Interviewer: What surface does this minibinder cover?

Designer: It covers a strand edge, neighbouring helices and loops, and the C-terminal tail of a universal stress protein from Burkholderiaceae. All structures and binding effects here are computed, not measured.

Interviewer: The target sequence is: MYKRILVAIDGSETSAHAFEAALQLARESDAQLQPLYVVDNPLMAYDAAGYDPSILREACLEEGRLLAAEALTAMKRDAVAGTPLTVEVDRPGQDIAERIRLTASEFKADLVVLGTHGRRGFRRFFLGSVAERVVRSACCPVLLVPTRHDQPTSTAATARVLAADQSL

The binder starts as: DEELERLREELAERLDRLRDKRRPSKAEARKLLELARRIIELNDDDDDAFFAYVGVEEDKVVFGVMRKLKPSGDFGIFFFPFELEEDE

Predicted starting complex, target first:
Amino acid sequence: MYKRILVAIDGSETSAHAFEAALQLARESDAQLQPLYVVDNPLMAYDAAGYDPSILREACLEEGRLLAAEALTAMKRDAVAGTPLTVEVDRPGQDIAERIRLTASEFKADLVVLGTHGRRGFRRFFLGSVAERVVRSACCPVLLVPTRHDQPTSTAATARVLAADQSL
Amino acid sequence: DEELERLREELAERLDRLRDKRRPSKAEARKLLELARRIIELNDDDDDAFFAYVGVEEDKVVFGVMRKLKPSGDFGIFFFPFELEEDE
Repeated sequence: MYKRILVAIDGSETSAHAFEAALQLARESDAQLQPLYVVDNPLMAYDAAGYDPSILREACLEEGRLLAAEALTAMKRDAVAGTPLTVEVDRPGQDIAERIRLTASEFKADLVVLGTHGRRGFRRFFLGSVAERVVRSACCPVLLVPTRHDQPTSTAATARVLAADQSL
Repeated sequence: DEELERLREELAERLDRLRDKRRPSKAEARKLLELARRIIELNDDDDDAFFAYVGVEEDKVVFGVMRKLKPSGDFGIFFFPFELEEDE
């Protein structure tokens, strides 16, 4: 059973479903849950047009605090241990997926939970770019949770969509 | 249906053993893929499903399993990474 579960949240409906699934798994296994919000540094921070990137950064940090408070409320209601965390992408070239991977490693997660189709989702079970990168780079199992609107109508048809593209 | 349940149990046991081990051989990875393909072929039931995704990123193999999540009944996709043993 999983004992240290990390779940990425971003305020989308997709991430809310992922959080609910992770919360339930943590209850069932008596696991520690770490909700994670990642602040991605905007490339506009390098624009010389006089825009102050700290305004966007501060708005993202405030969003992270609100999401953390909601997550903590739900965790306390369900008696699930853990502390929400907000982190920032902190190097040139680092993206959200790498930040998730690094944080999962630091937390020693034995499961990482993501929603599919965050803010730029597909209408199918195909992976988003963040989810695909996390799955390919993870050192532990990854659970992808689609929204109800993305749930398959036939699981057999969906089961054939992600056939491997590599020989073994 | 009994064949399908037996295959699902075998897959779960193999994945549990691999969770504690670090690396399947290529032969074990191929058996997992064949097992997953048989389960997909036999699965007419909407309650449980799975699929095989085999991607090799450097020295890792990733298997995907679709499972029904409780209590919502929504499906989630579990991806299990395994490092391959180096070939002889």

The opening round makes binder substitutions D74E and F79N. What happens?

Designer: D74 forms a salt bridge with target R148 and touches Q151. F79 rests against target V135 and L144, pairing backbones with V142. The change is expected to reduce affinity greatly, and no reliable binding arrangement emerges. Asparagine probably suits that hydrophobic patch poorly, though either substitution could be responsible. The start remains the working design.

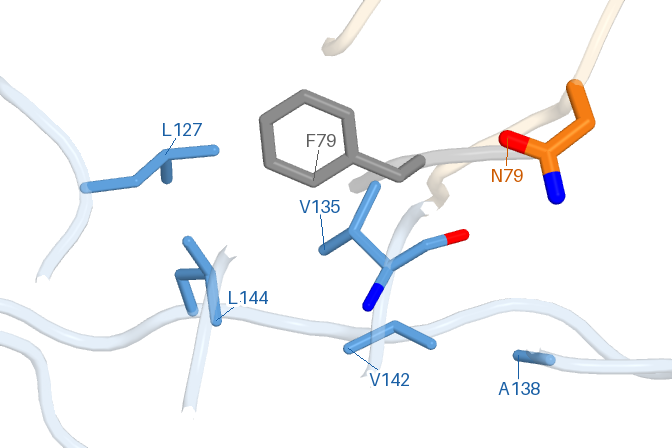
F79N, overlaid on the earlier pose near target V135, V142 and L144, with the old side chain gray, the new orange and target residues blue. Only one of the repeated predictions is pictured each time, with dashes for its possible hydrogen bonds; some don't hold up in repeat predictions, and the text doesn't count them.

Interviewer: What about R30H with E57D?

Designer: R30 hydrogen-bonds to the backbone of target L168, and E57 pairs with target R136. Predicted affinity is essentially unchanged, so neither is kept. The binder shifts, H30 only grazes L168, and D57 has no lasting partner, suggesting those polar links are dispensable here.

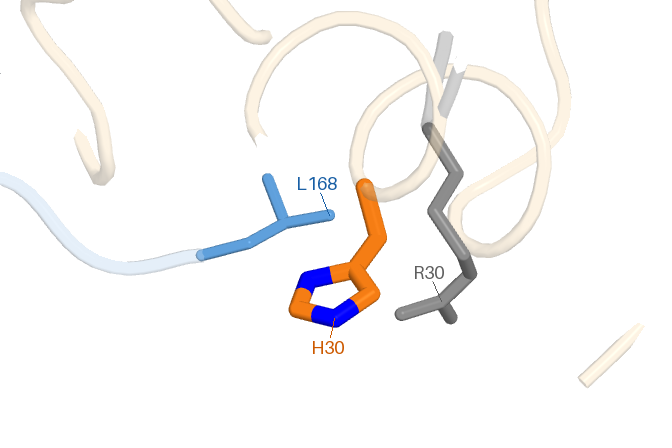
R30H beside target L168.

Interviewer: And I40A with A49P?

Designer: Helical I40 leans on target R160, while loop residue A49 brushes target T155. These are expected to enhance affinity, and both enter the working design. The new residues make little contact, but binder F50 and A52 gain backbone hydrogen bonds with target T158 and R160. Less bulk and a stiffer loop may let the tail settle closer.

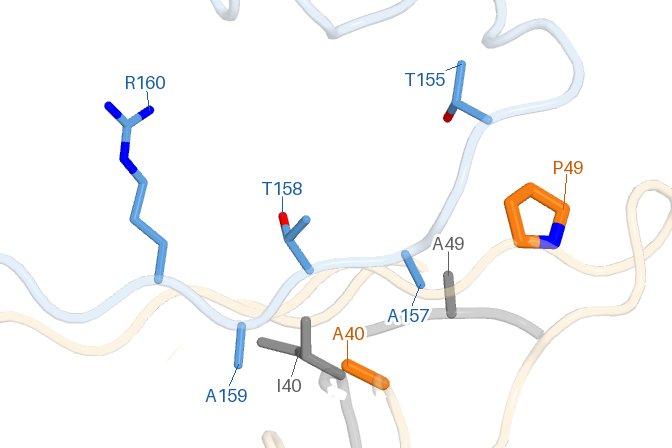
I40A and A49P near target T155, A157, A159 and R160.

Interviewer: How does D74E fare with P81F?

Designer: In the binder's last strand, D74 touches target Q151 and P81 meets target C140. A large reduction in affinity is expected, so both are dropped. The binder cannot be placed reliably. Phenylalanine may be too bulky, although D74E, shared with the opening round, is also suspect.

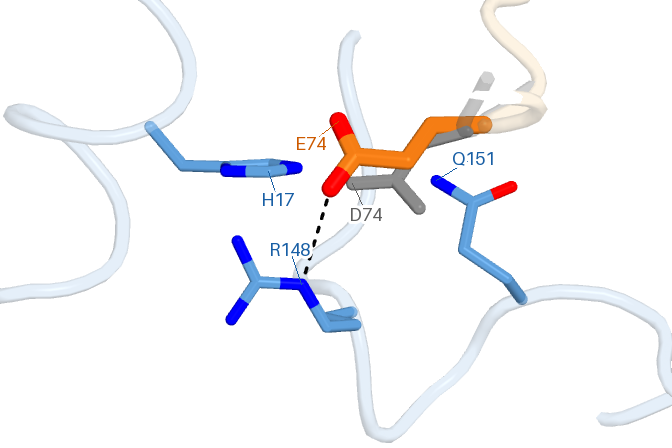
D74E near target H17, R148 and Q151.

Interviewer: What follows from K70P and F79W?

Designer: Loop residue K70 skims target Q24 and E28, while F79 sits among target F125, V135 and L144. This round is expected to reduce affinity and is discarded. The arrangement becomes uncertain, perhaps because tryptophan overfills that patch.

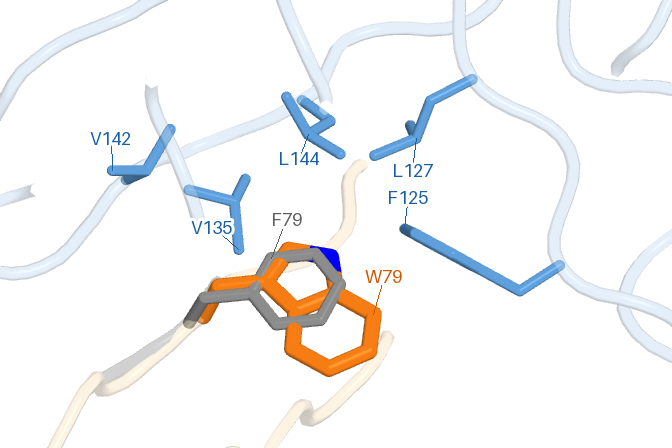
F79W among target F125, V135 and L144.

Interviewer: And A29E with V56F?

Designer: Both lightly touch the target's tail, A29 at L168 and V56 at A164. Predicted affinity falls sharply, and neither stays. With no dependable complex to inspect, misplaced charge and crowding are only guesses.

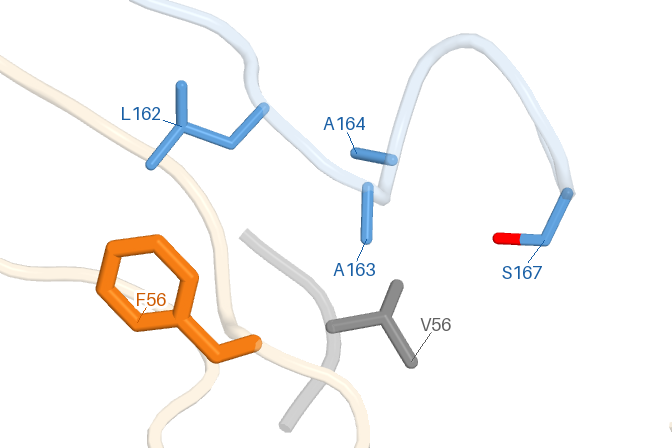
V56F, overlaid on the earlier pose near target A164 and S167.

Interviewer: What about K60R with K70P?

Designer: Strand residue K60 hydrogen-bonds to the backbone of target R136 and A138, and K70 still skims target Q24 and E28. The pair is expected to enhance affinity and is carried forward. R60 keeps those bonds and adds contact with target S137, while P70 settles against E28, plausibly giving a closer fit. In hindsight, F79W looks the likelier problem in its round.

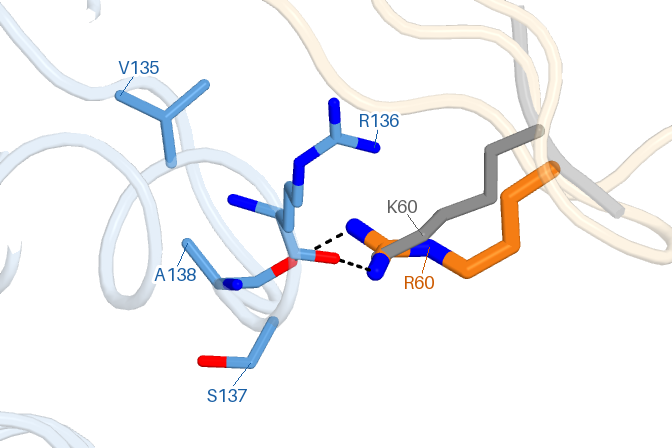
K60R beside target R136, S137 and A138.

Interviewer: How about P24L, Y53D and P71G?

Designer: P24 has no stable target contact, strand residue Y53 lies against target F126 and L162, and loop residue P71 meets target Q24. Enhanced affinity is expected, so all are kept. None of the new residues holds a contact, but the binder shifts: its R19 and R60 gain hydrogen bonds to the backbone of target M1 and V135, respectively. The benefit may come from that repositioning.

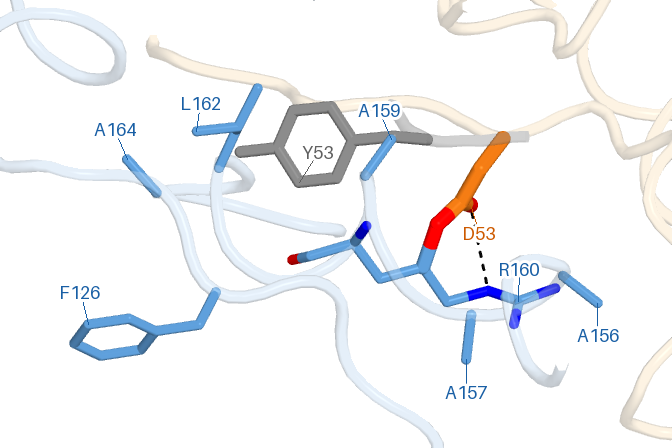
Y53D near target F126, R160 and L162.

Interviewer: And F51Y with A52V?

Designer: On that same strand, F51 contacts target A159 and A52 grazes target R160. These substitutions are expected to enhance affinity and join the working design. After another shift, Y51 rests on target P152 and A157, and V52 brushes A157 and V161. A better fit to the tail may outweigh lost contacts with target Q151 and T155.

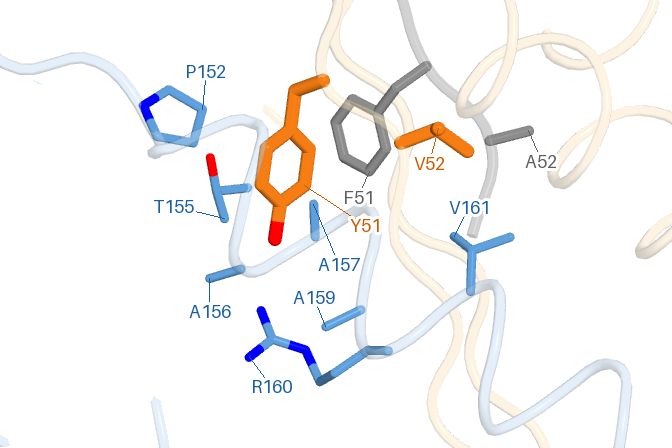
F51Y and A52V near target P152, A157 and V161.

Interviewer: What do R19W and L33E do?

Designer: Both sit in helices. R19 hydrogen-bonds to the backbone of target M1 and touches Y2, while L33 nestles against target A164, D165 and L168. Affinity is expected to drop, so the pair is rejected. W19 moves to target C140 and P141, and E33 disengages. Tryptophan may not replace arginine's polar reach, and D165 may repel glutamate.

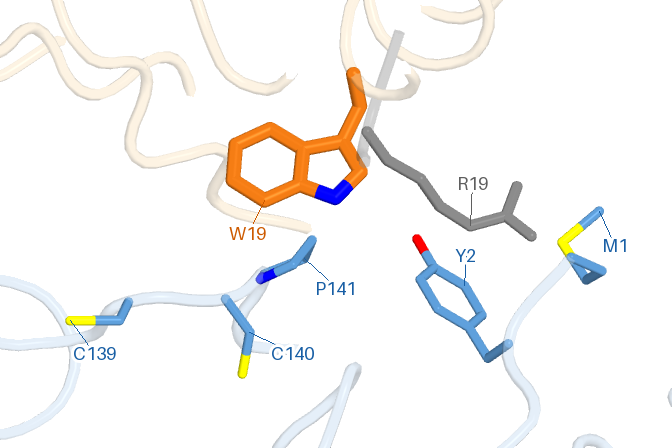
R19W near target M1, Y2, C140 and P141.

Interviewer: And L33V with F80M?

Designer: L33 holds those tail contacts, and F80 lies on target P141. The prediction is reduced affinity, leaving the working design as it was. M80 still meets P141, but V33 scarcely reaches the tail, and binder R19 loses its bond to target M1. Valine may be too short, though its effect is not isolated.

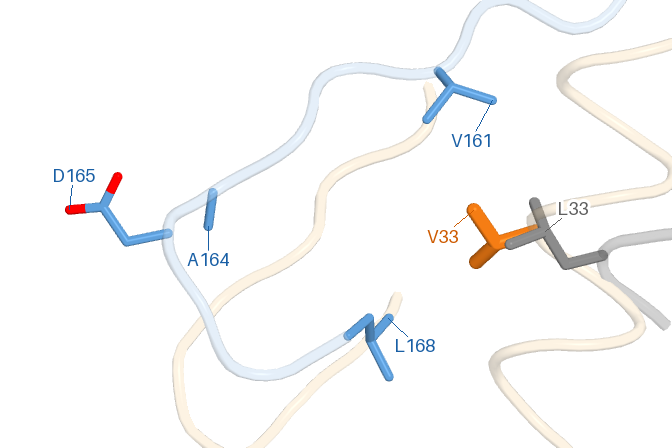
L33V near target V161, A164, D165 and L168.

Interviewer: What about R19L, F75R and I77L?

Designer: R19 engages the target's N-terminus, F75 grazes target P146, and I77 touches target P152 while pairing backbones with L144. Together they are expected to reduce affinity, and none is kept. R75 remains peripheral, L19 lacks the hydrogen bond, and L77 keeps its pairing but loses P152. Either loss could matter.

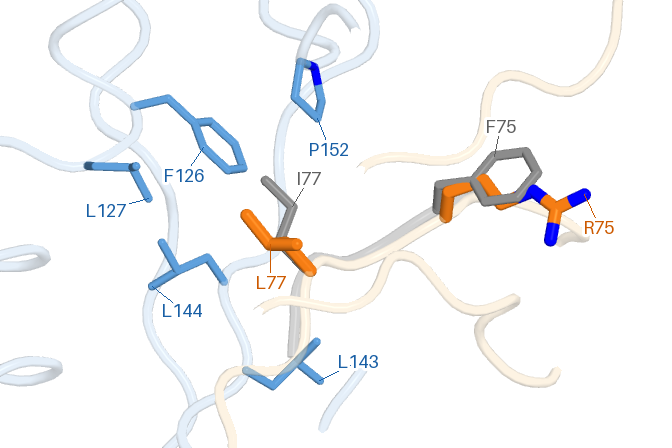
I77L and F75R near target L143, L144 and P152.

Interviewer: How do A29L and F75P fare?

Designer: A29 and F75 lightly touch target L168 and P146, respectively. Reduced affinity is expected, so both are set aside. L29 actually contacts L168 more fully, P75 stays marginal, and binder R19 loses packing against target M1. The contacts offer no clear explanation.

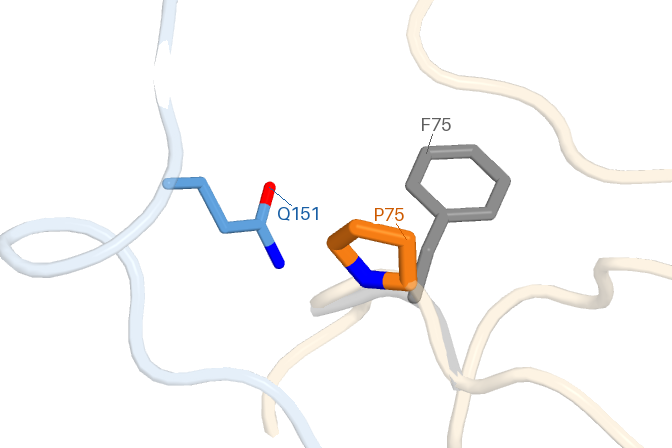
F75P beside target Q151.

Interviewer: And R19A, A40L and V62A?

Designer: R19 bonds to target M1, A40 now fits against target T158 and V161, and strand residue V62 brushes target V135. This round is expected to reduce affinity and is not adopted. L40 meets target A157 and V161, A19 only skims target P141, and A62 loses contact. Removing R19 is a plausible cause, since every round replacing it fares worse, though always alongside other substitutions.

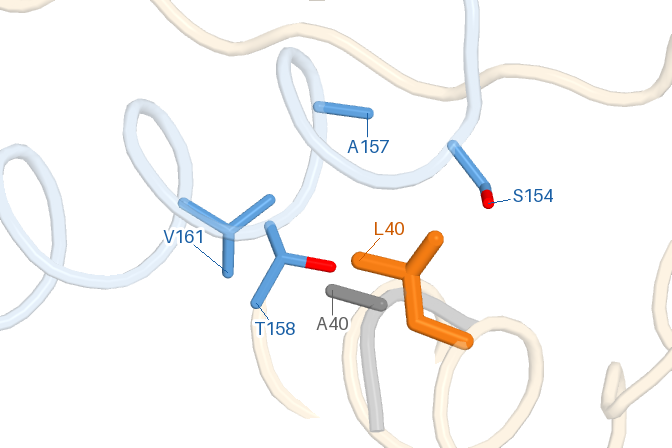
A40L near target A157, T158 and V161.

Interviewer: What about D44I with G55I?

Designer: Neither helical D44 nor strand residue G55 has a lasting target partner. The pair is expected to enhance affinity, and both stay. I44 meets target L162, as does binder A40, while I55 lies against target R136. Burying more nonpolar surface, including arginine's hydrocarbon stem, probably helps.

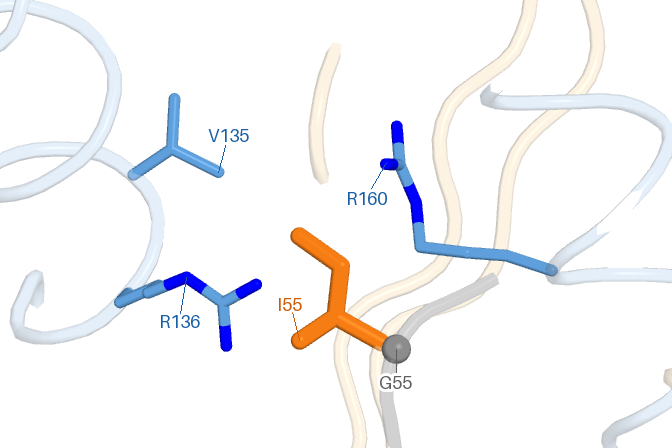
G55I near target V135, R136 and R160.

Interviewer: Which design comes out best?

Designer: This one, carrying P24L, I40A, D44I, A49P, F51Y, A52V, Y53D, G55I, K60R, K70P and P71G. Together they are expected to enhance affinity greatly over the start. Its sequence is: DEELERLREELAERLDRLRDKRRLSKAEARKLLELARRIAELNIDDDDPFYVDVIVEEDRVVFGVMRKLPGSGDFGIFFFPFELEEDE

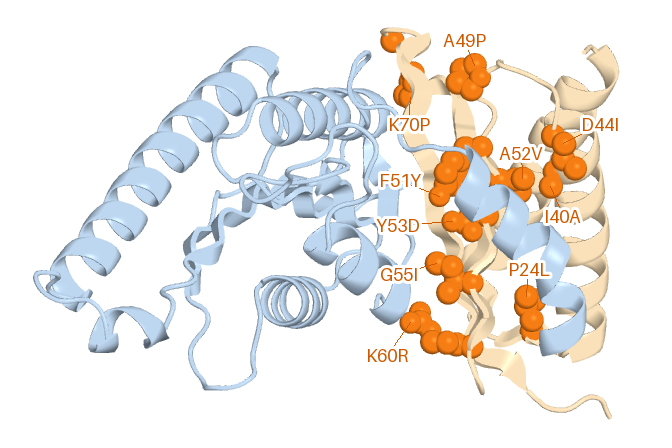
The final complex, with the target pale blue, the binder pale orange and substituted side chains as orange spheres.

Interviewer: So what does this target want from a binder?

Designer: The predictions favor backbone pairing of binder I77 and F79 with target L144 and V142, supported by nonpolar F78, F80 and P81. Along the target's tail, they favor leucine at binder position 33, small A40, hydrophobic I44, aromatic Y51 and valines at 52, 54 and 56. Binder R19 and R60 supply long hydrogen-bond donors to the target's backbone, while I55 covers target R136.

Because substitutions come in groups, the cautions are inferences. In the binder, the predictions argue against polar or oversized residues at 79, bulk at 56 or 81, shortening or charging 33, enlarging 29, lengthening D74 and replacing R19.